The target was shikimate kinase from Spirochaetia: MKDHLFFCGIKHSGKSTLGAFYARANNLAWVDLDDLILKAIAPWTSVRAYYKQEGQMAFQAQEVAALETYLCSHHERTVISLGGGASDNEALLSLAKSRGRLIYLMVEEGVLFRRIISGGIPPFLDESDPKASFHALYARRHAIYGNICDVLVQLPNYPDIRDTASFLVETLKSEV

The starting design was a 67-residue minibinder: MSELERLKEELERIRQEIKRLNKEWRELKEQGASPAAIEEAFNAIVESTQIFQEIHYKILELERALQ

The predicted pose of the binder on its target:
């Protein structure tokens, strides 16, 4: 069985940046699943636009298909950063667990909320009560990832993402 | 033994504890243990990880001071 590494986590957890850093530190290939999807849905130029137009079911089918296509044509151990909506795609998570280890990069709720609203309240939160809206999203996704993941890593709130990447490399030495 | 070497040894000891705690947590989930038992195991991982974070950051600071 191939021993790929699948990074999952709530939006703004750093899973793409940390995935790329981790892969480089360990001489592994790295891909972002949204980038694979974008290639597969040409001539679309945005996965967000595709999702809005074609809907969740179509997007989730692309997530699974893009990952399958990549794994069939690439045999080297790869770090795959999953998209922010991966928690809602059971088929994707099942595929990931069948082909490697699912690593949940967890950021404490309050820390993550402050990151998300630092640039203003994003459209996916209810502007009338963004904290309550985020709590519901966080609790649901945290419960799903916590239940299905193979490895739980609580990420620190370091000022420099490169230091967080160093933390991740150190933490995963004995798990992978 | 230098402070840096001591911190790295301590970091390794805690890493092994976190690995053990992760394994226990996974096993409880697979066995269908009570939600309370699973949450207690989860909290143990979080607590040990916080100690790991503190030591790791001290190591980063010391390494930068030596450069």
């Amino acid at each position: 069985m191939k021993d790929h590494l699948f990074f999952c986590g709530i939006k703004h957890s750093g899973k793409s940046t940390l995935g790329a850093f981790y892969a480089r530190a360990n001489n592994l290939a790295w891909v972002d699943l949204d980038d694979l999807i974008l290639k597969a849905i040409a001539p679309w130029t945005s996965v967000r636009a595709y999702y809005k137009q074609e809907g969740q079911m179509a997007f989730q089918a692309q997530e699974v298909a893009a990952l399958e296509t990549y794994l069939c044509s690439h045999h080297e151990r790869t770090v795959i950063s999953l998209g922010g909506g991966a928690s809602d795609n059971e088929a994707l998570l099942s595929l990931a667990k069948s082909r490697g280890r699912l690593i949940y990069l967890m950021v404490e709720e309050g820390v993550l909320f402050r990151r998300i609203i630092s640039g203003g309240i994003p459209p996916f939160l209810d502007e009338s009560d963004p904290k309550a809206s985020f709590h519901a999203l966080y609790a649901r996704r945290h419960a799903i990832y916590g239940n299905i993941c193979d490895v739980l890593v609580q990420l620190p709130n370091y000022p420099d993402i490169r230091d967080t990447a160093s933390f991740l490399v150190e933490t995963l030495k004995s798990e992978v | 033994m230098s402070e840096l070497e001591r911190l790295k040894e301590e970091l390794e000891r805690i890493r092994q504890e976190i690995k053990r705690l992760n394994k226990e947590w996974r096993e409880l989930k697979e066995q269908g243990a009570s939600p309370a038992a699973i949450e207690e195991a989860f909290n143990a991982i979080v607590e040990s990880t916080q100690i790991f974070q503190e030591i790791h950051y001290k190591i980063l600071e010391l390494e930068r001071a030596l450069q």

The site centred on a target strand carrying Val151, Leu152 and Gln154, with Met106 nearby. To one side lay Gly146 to Asp150, where a helix ran into a loop, and to the other lay the Tyr158 loop and a helix bearing Asp163, Phe167 and Glu170. The binder laid two helices across this surface. All structures and binding effects here are model predictions, and experiments might show otherwise. Each mutant was compared with its parent, the best design up to that point.

Mutating binder Arg15 to His and Arg26 to Lys, both in the first helix, probably left the binder holding less tightly, by the model's estimate. His15 gave up arginine's salt bridge and backbone hydrogen bond with target Glu170, bonding to the Thr171 backbone instead. Lys26 paired with target Asp150 but lost the links to that residue's backbone and to Glu175. Either mutation could have been responsible, and neither was kept.

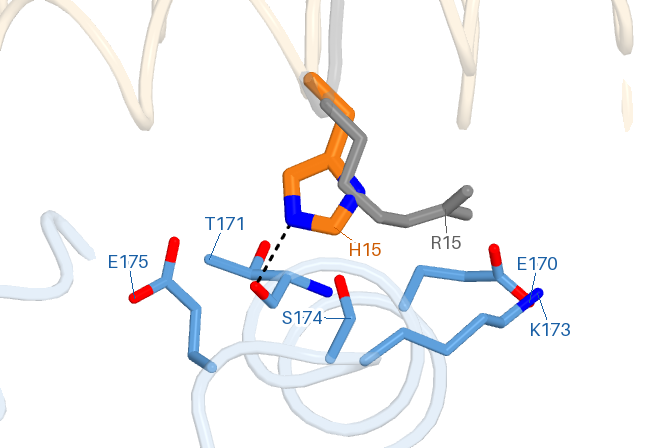
Binder Arg15 to His beside target Glu170, Thr171 and Lys173, with the old side chain gray, the new one orange and target residues blue. Here and below, any dashes link polar atoms that lie close in one sampled model; a bond that most other predictions lack is treated as absent in the text.

In the computational screen, Arg26 to Leu was predicted to leave binding about unchanged. Leucine still rested against target Asp150, without the hydrogen bond to its backbone or the salt bridge to Glu175. It also removed a positive charge near target Arg101, which may have offset those losses. The parent stayed the same.

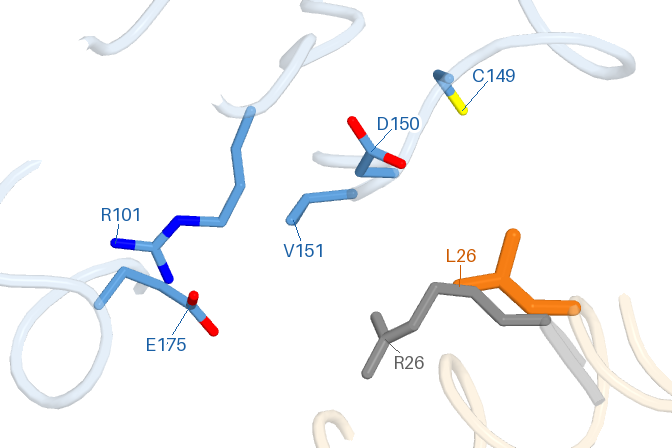
Binder Arg26 to Leu near target Arg101, Asp150 and Glu175.

The next mutation was Arg26 to Lys alone, and its predicted effect was a looser hold. Lysine formed a salt bridge with target Asp150 in place of arginine's backbone hydrogen bond, packing and bridge to Glu175. Unlike leucine, it gave up the packing while remaining positive in the vicinity of target Arg101, perhaps a poorer trade. Arg26 was retained.

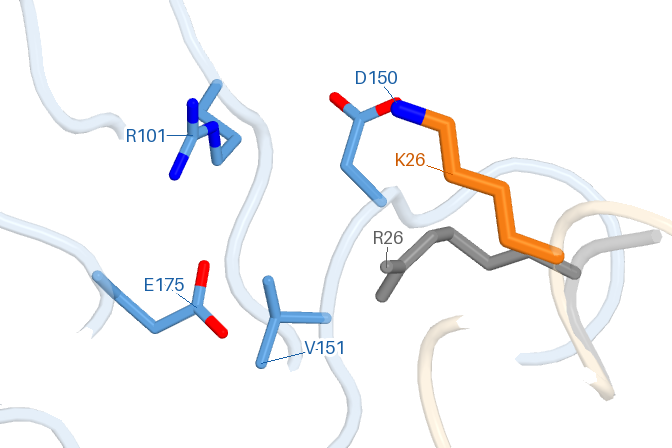
Binder Arg26 to Lys near target Arg101, Asp150 and Glu175.

Val46 to Ile, in the second helix, made the binder bind better in the model. Valine had only grazed target Met106 and Gln154, whereas isoleucine, larger by one carbon, packed against both. It probably filled a small gap while preserving the branched shape of the side chain. This mutant became the parent.

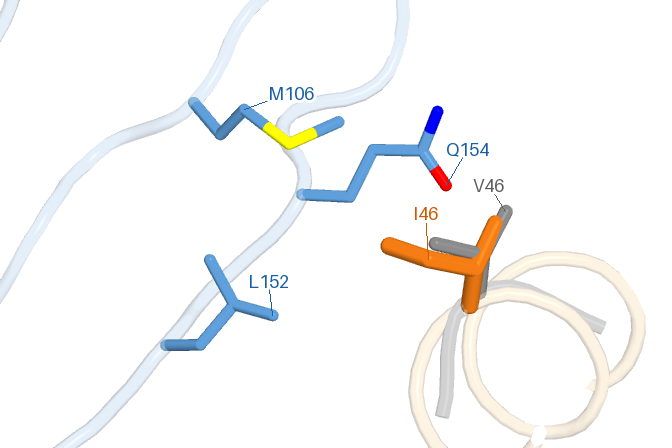
Binder Val46 to Ile with target Met106, Leu152 and Gln154.

The complex with the mutant carrying Lys29 to Tyr and Phe52 to Leu was predicted to be less tight than the parent's. Tyr29 lay against target Gly146 and Asn147 but lost lysine's hydrogen bonds to the Gly146 and Cys149 backbone. Leu52 reached only target Phe167, where the ring had also covered Glu170 and Thr171. Both losses were plausible causes, and the pair was dropped.

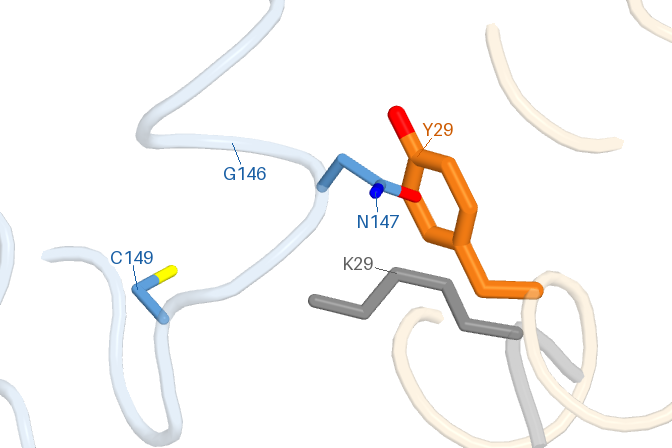
Binder Lys29 to Tyr beside target Gly146, Asn147 and Cys149.

According to the model, Ile45 to Val likely diminished binding. Isoleucine had packed against target Leu152, which the shorter valine scarcely reached. No other contact changed, suggesting that this parent relied on that small hydrophobic contact. Ile45 stayed.

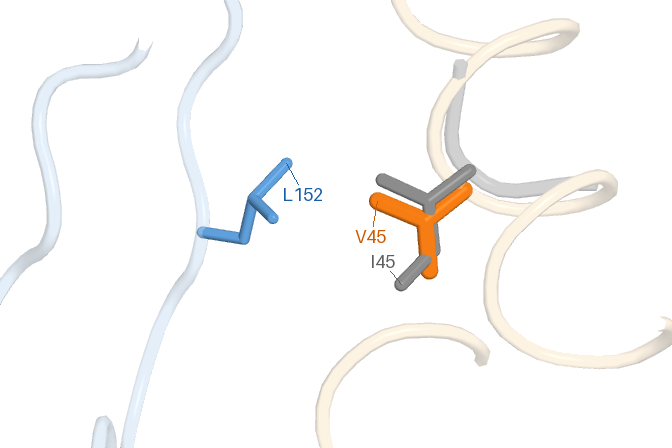
Binder Ile45 to Val opposite target Leu152.

His56 to Phe probably left the modelled binder bound less tightly. Phenylalanine kept the packing against target Tyr158, Ser166, Phe167 and Glu170, but could not reproduce histidine's hydrogen bonds to Tyr158, Ser166 and the Phe167 backbone. Binder Asn22 also lost its bond to the target Leu152 backbone, so the cost may not have been wholly local. The mutation was not kept.

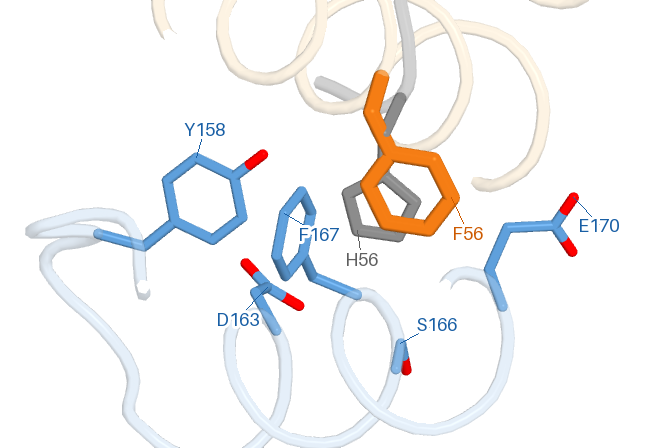
Binder His56 to Phe among target Tyr158, Ser166, Phe167 and Glu170.

In the screen, Gln53 to Phe was predicted to weaken binding greatly. The ring touched target Gln154, Leu155, Pro156 and Phe167, but glutamine's hydrogen bond to the Gln154 backbone disappeared, as did the bond from its own backbone to target Tyr158. Binder Arg15 also lost its polar links to target Glu170. Added hydrophobic contact apparently could not pay for leaving target polar groups without partners, and Gln53 remained.

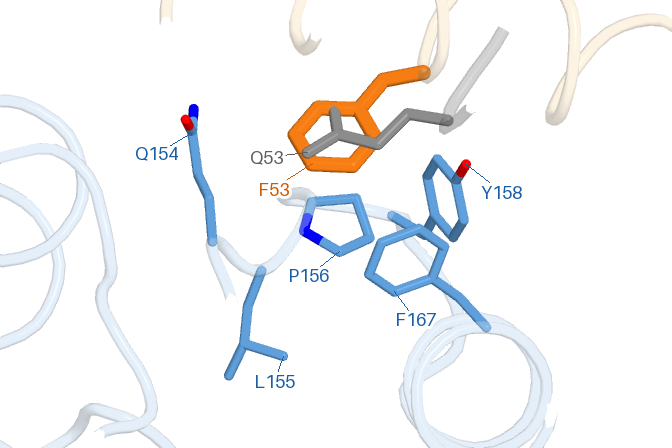
Binder Gln53 to Phe with target Gln154, Pro156, Tyr158 and Phe167.

Phe42 to Ser and Phe52 to Met came together, and their predicted effect was a tighter hold. Ser42 surrendered the ring's packing against target Met106, His142 and Leu152, while flexible Met52 preserved contact with target Phe167, Glu170 and Thr171. Binder Trp25 gained target Val151 and binder Thr49 gained target Phe167, although Arg15 exchanged its polar links to target Glu170 for packing. The helices may have settled more comfortably, but the contacts did not clearly explain the gain, and neither mutation was tested alone. Both were carried into the new parent.

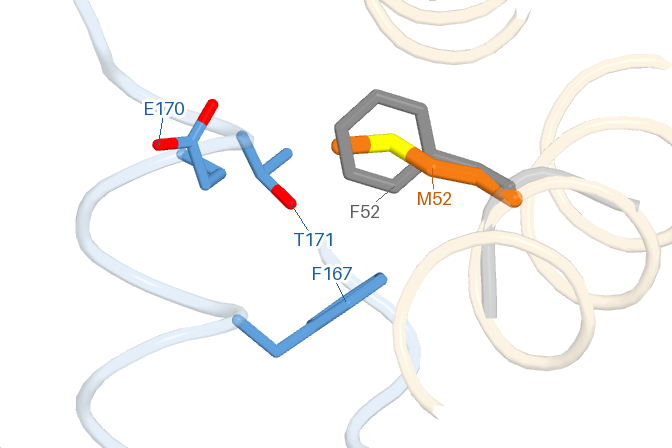
Binder Phe52 to Met against target Phe167, Glu170 and Thr171.

Combining Ile45 to Val with His56 to Phe made no appreciable difference to computed binding. Each had been unfavourable in the previous parent, but here Val45 still reached target Leu152. Phe56 again lost histidine's hydrogen bonds, yet touched target Glu170, which His56 in this parent did not. The cost of these mutations therefore seemed to depend on their surroundings. The parent was unchanged.

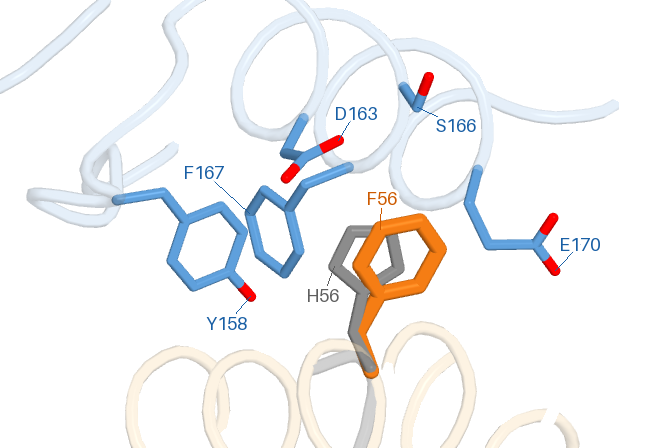
Binder His56 to Phe, from the mutant also carrying Val45, with target Tyr158, Ser166, Phe167 and Glu170.

The complex with the Trp25 to Phe mutant was predicted to be about as tight as the parent's. The smaller ring kept target Gly146 and Leu152 while losing Cys149, Asp150 and Val151. The contacts shared by both rings may have been the useful ones, with the indole's extra reach adding little. Trp25 was left in place.

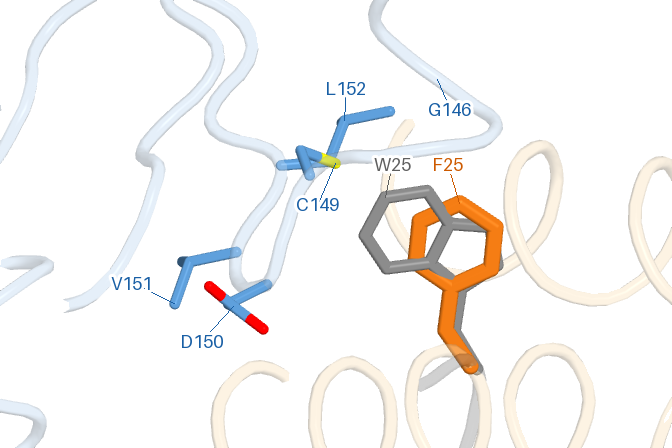
Binder Trp25 to Phe beside target Gly146 and Cys149 to Leu152.

Judging by the model, Tyr57 to Arg likely had little effect on binding. Tyrosine had leaned on target Tyr158, and arginine hardly met it. That aromatic contact thus appeared dispensable, though the mutation was not adopted.

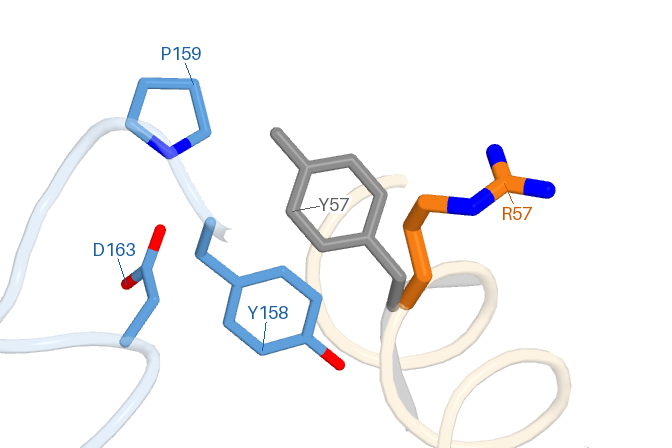
Binder Tyr57 to Arg near target Tyr158, Pro159 and Asp163.

Asn22 to Phe probably left the binder far less tightly bound, by the model's account. Asparagine had hydrogen bonded to the backbone of target Leu152. Phenylalanine packed against target Val151, Leu152 and Glu175 without that bond, and neighbouring binder Trp25 lost target Gly146 and Leu152. The bulky ring seemed both to remove a polar anchor and to disturb the packing beside it. Asn22 was kept.

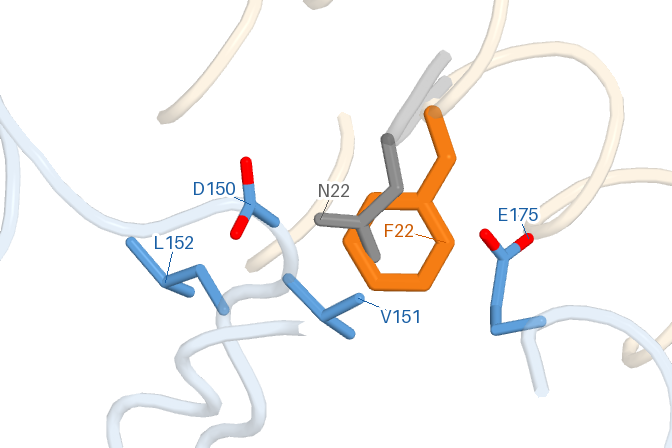
Binder Asn22 to Phe with target Val151, Leu152 and Glu175.

The screen predicted that His56 to Phe with Tyr57 to Arg would leave binding much the same. Phe56 once more traded hydrogen bonds for contact with target Glu170, and Arg57 this time lay against target Tyr158. This supported the view that packing could suffice at position 56 in this parent. Neither mutation was carried forward.

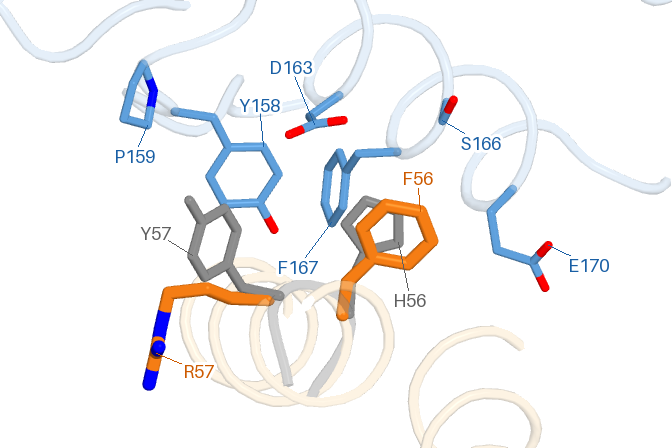
Binder His56 to Phe and Tyr57 to Arg near target Tyr158, Ser166, Phe167 and Glu170.

With Arg26 to Lys and Tyr57 to Trp, the predicted hold was neither clearly tighter nor looser. Trp57 maintained contact with target Tyr158. Lys26 formed its salt bridge to target Asp150 and now kept the packing as well, while this parent's Arg26 had no bridge to target Glu175 to lose. That could explain why lysine was tolerated here, although compensation by Trp57 was not excluded. The parent stood.

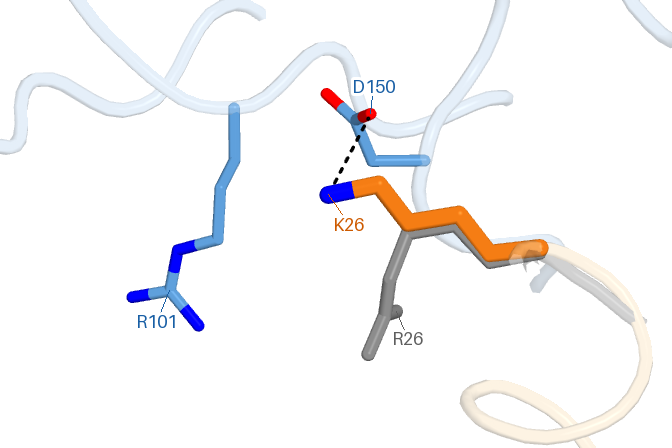
Binder Arg26 to Lys with target Arg101 and Asp150.

Glu10 to Arg made the binder bind no differently in the model. Neither side chain had a lasting contact with the target, consistent with a first-helix position outside the interface that could take either charge. Glu10 remained.

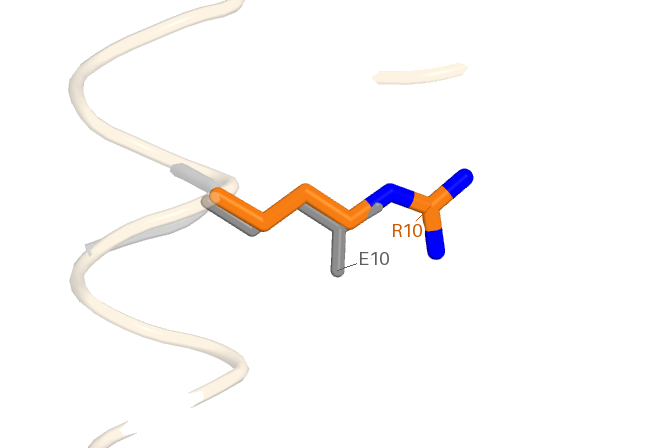
Binder Glu10 to Arg, with no target residue near enough to be drawn.

The Ser42 to Met mutant formed a complex computed to be about as tight as the parent's. Methionine reached target His142, Gly146 and Leu152, where serine had only brushed Leu152, and binder Arg15 recovered its salt bridge and backbone hydrogen bond with target Glu170. The contacts did not explain why these additions brought no gain. Ser42 stayed.

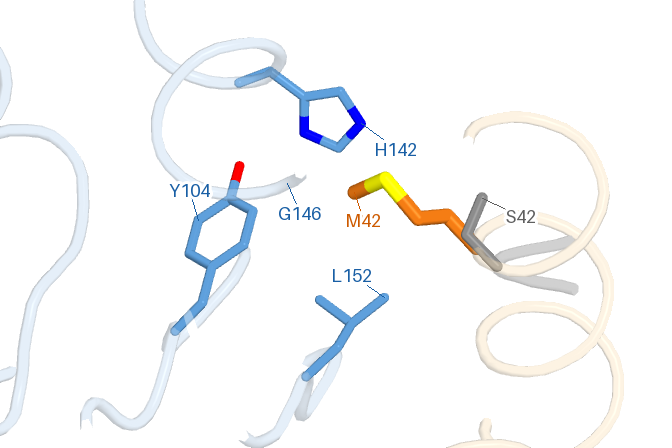
Binder Ser42 to Met near target Tyr104, His142, Gly146 and Leu152.

The model indicated that Arg15 to Glu with Lys19 to Leu likely diminished binding severely. Glu15 gained a salt bridge with target Lys173, but put a negative charge beside Glu170 and lost arginine's packing against Thr171. Leu19 pressed a hydrophobic group against polar target Ser174 and Glu175, which lysine had only skirted. Removing two positive charges and adding a negative one near these acidic residues plausibly did the damage, though the mutations' shares were unresolved. Both were discarded.

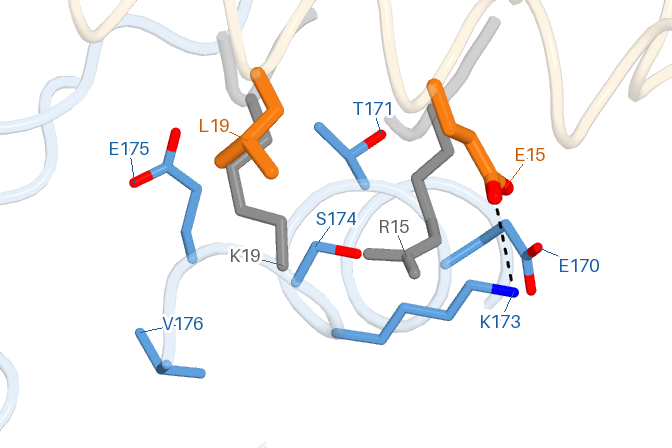
Binder Arg15 to Glu and Lys19 to Leu with target Glu170, Lys173, Ser174 and Glu175.

The best design overall carried Phe42 to Ser, Val46 to Ile and Phe52 to Met. Its interface was modelled with confidence, and it was predicted to bind far better than the starting design: MSELERLKEELERIRQEIKRLNKEWRELKEQGASPAAIEEASNAIIESTQIMQEIHYKILELERALQ

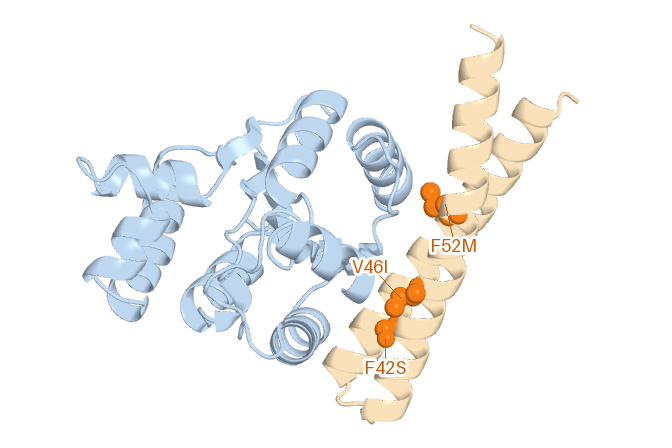
The whole final complex, with the target pale blue, the binder pale orange and the side chains that differ from the start as orange spheres.

Taken together, the predictions favoured amide side chains at binder positions 22 and 53, hydrogen bonded to the target backbone at Leu152 and Gln154. Around these anchors they favoured well-fitted hydrophobic groups: isoleucine at 46 against target Met106, enough length at 45 to reach target Leu152, and an aromatic ring at 25. They also favoured methionine at 52, spanning target Phe167, Glu170 and Thr171, in combination with serine or methionine at 42.

Histidine at binder position 56 and arginine at 26 were the safer choices, since Phe56 and Lys26 were tolerated only in some settings, although leucine also served at 26 in its one test. Positions 10 and 57 accepted the substitutions tried. Keeping binder Arg15, Lys19 and Lys29 was supported only by double mutants. The predictions weighed most heavily against replacing either amide anchor with phenylalanine, and against making the binder more negative where it faced target Glu170 and Glu175.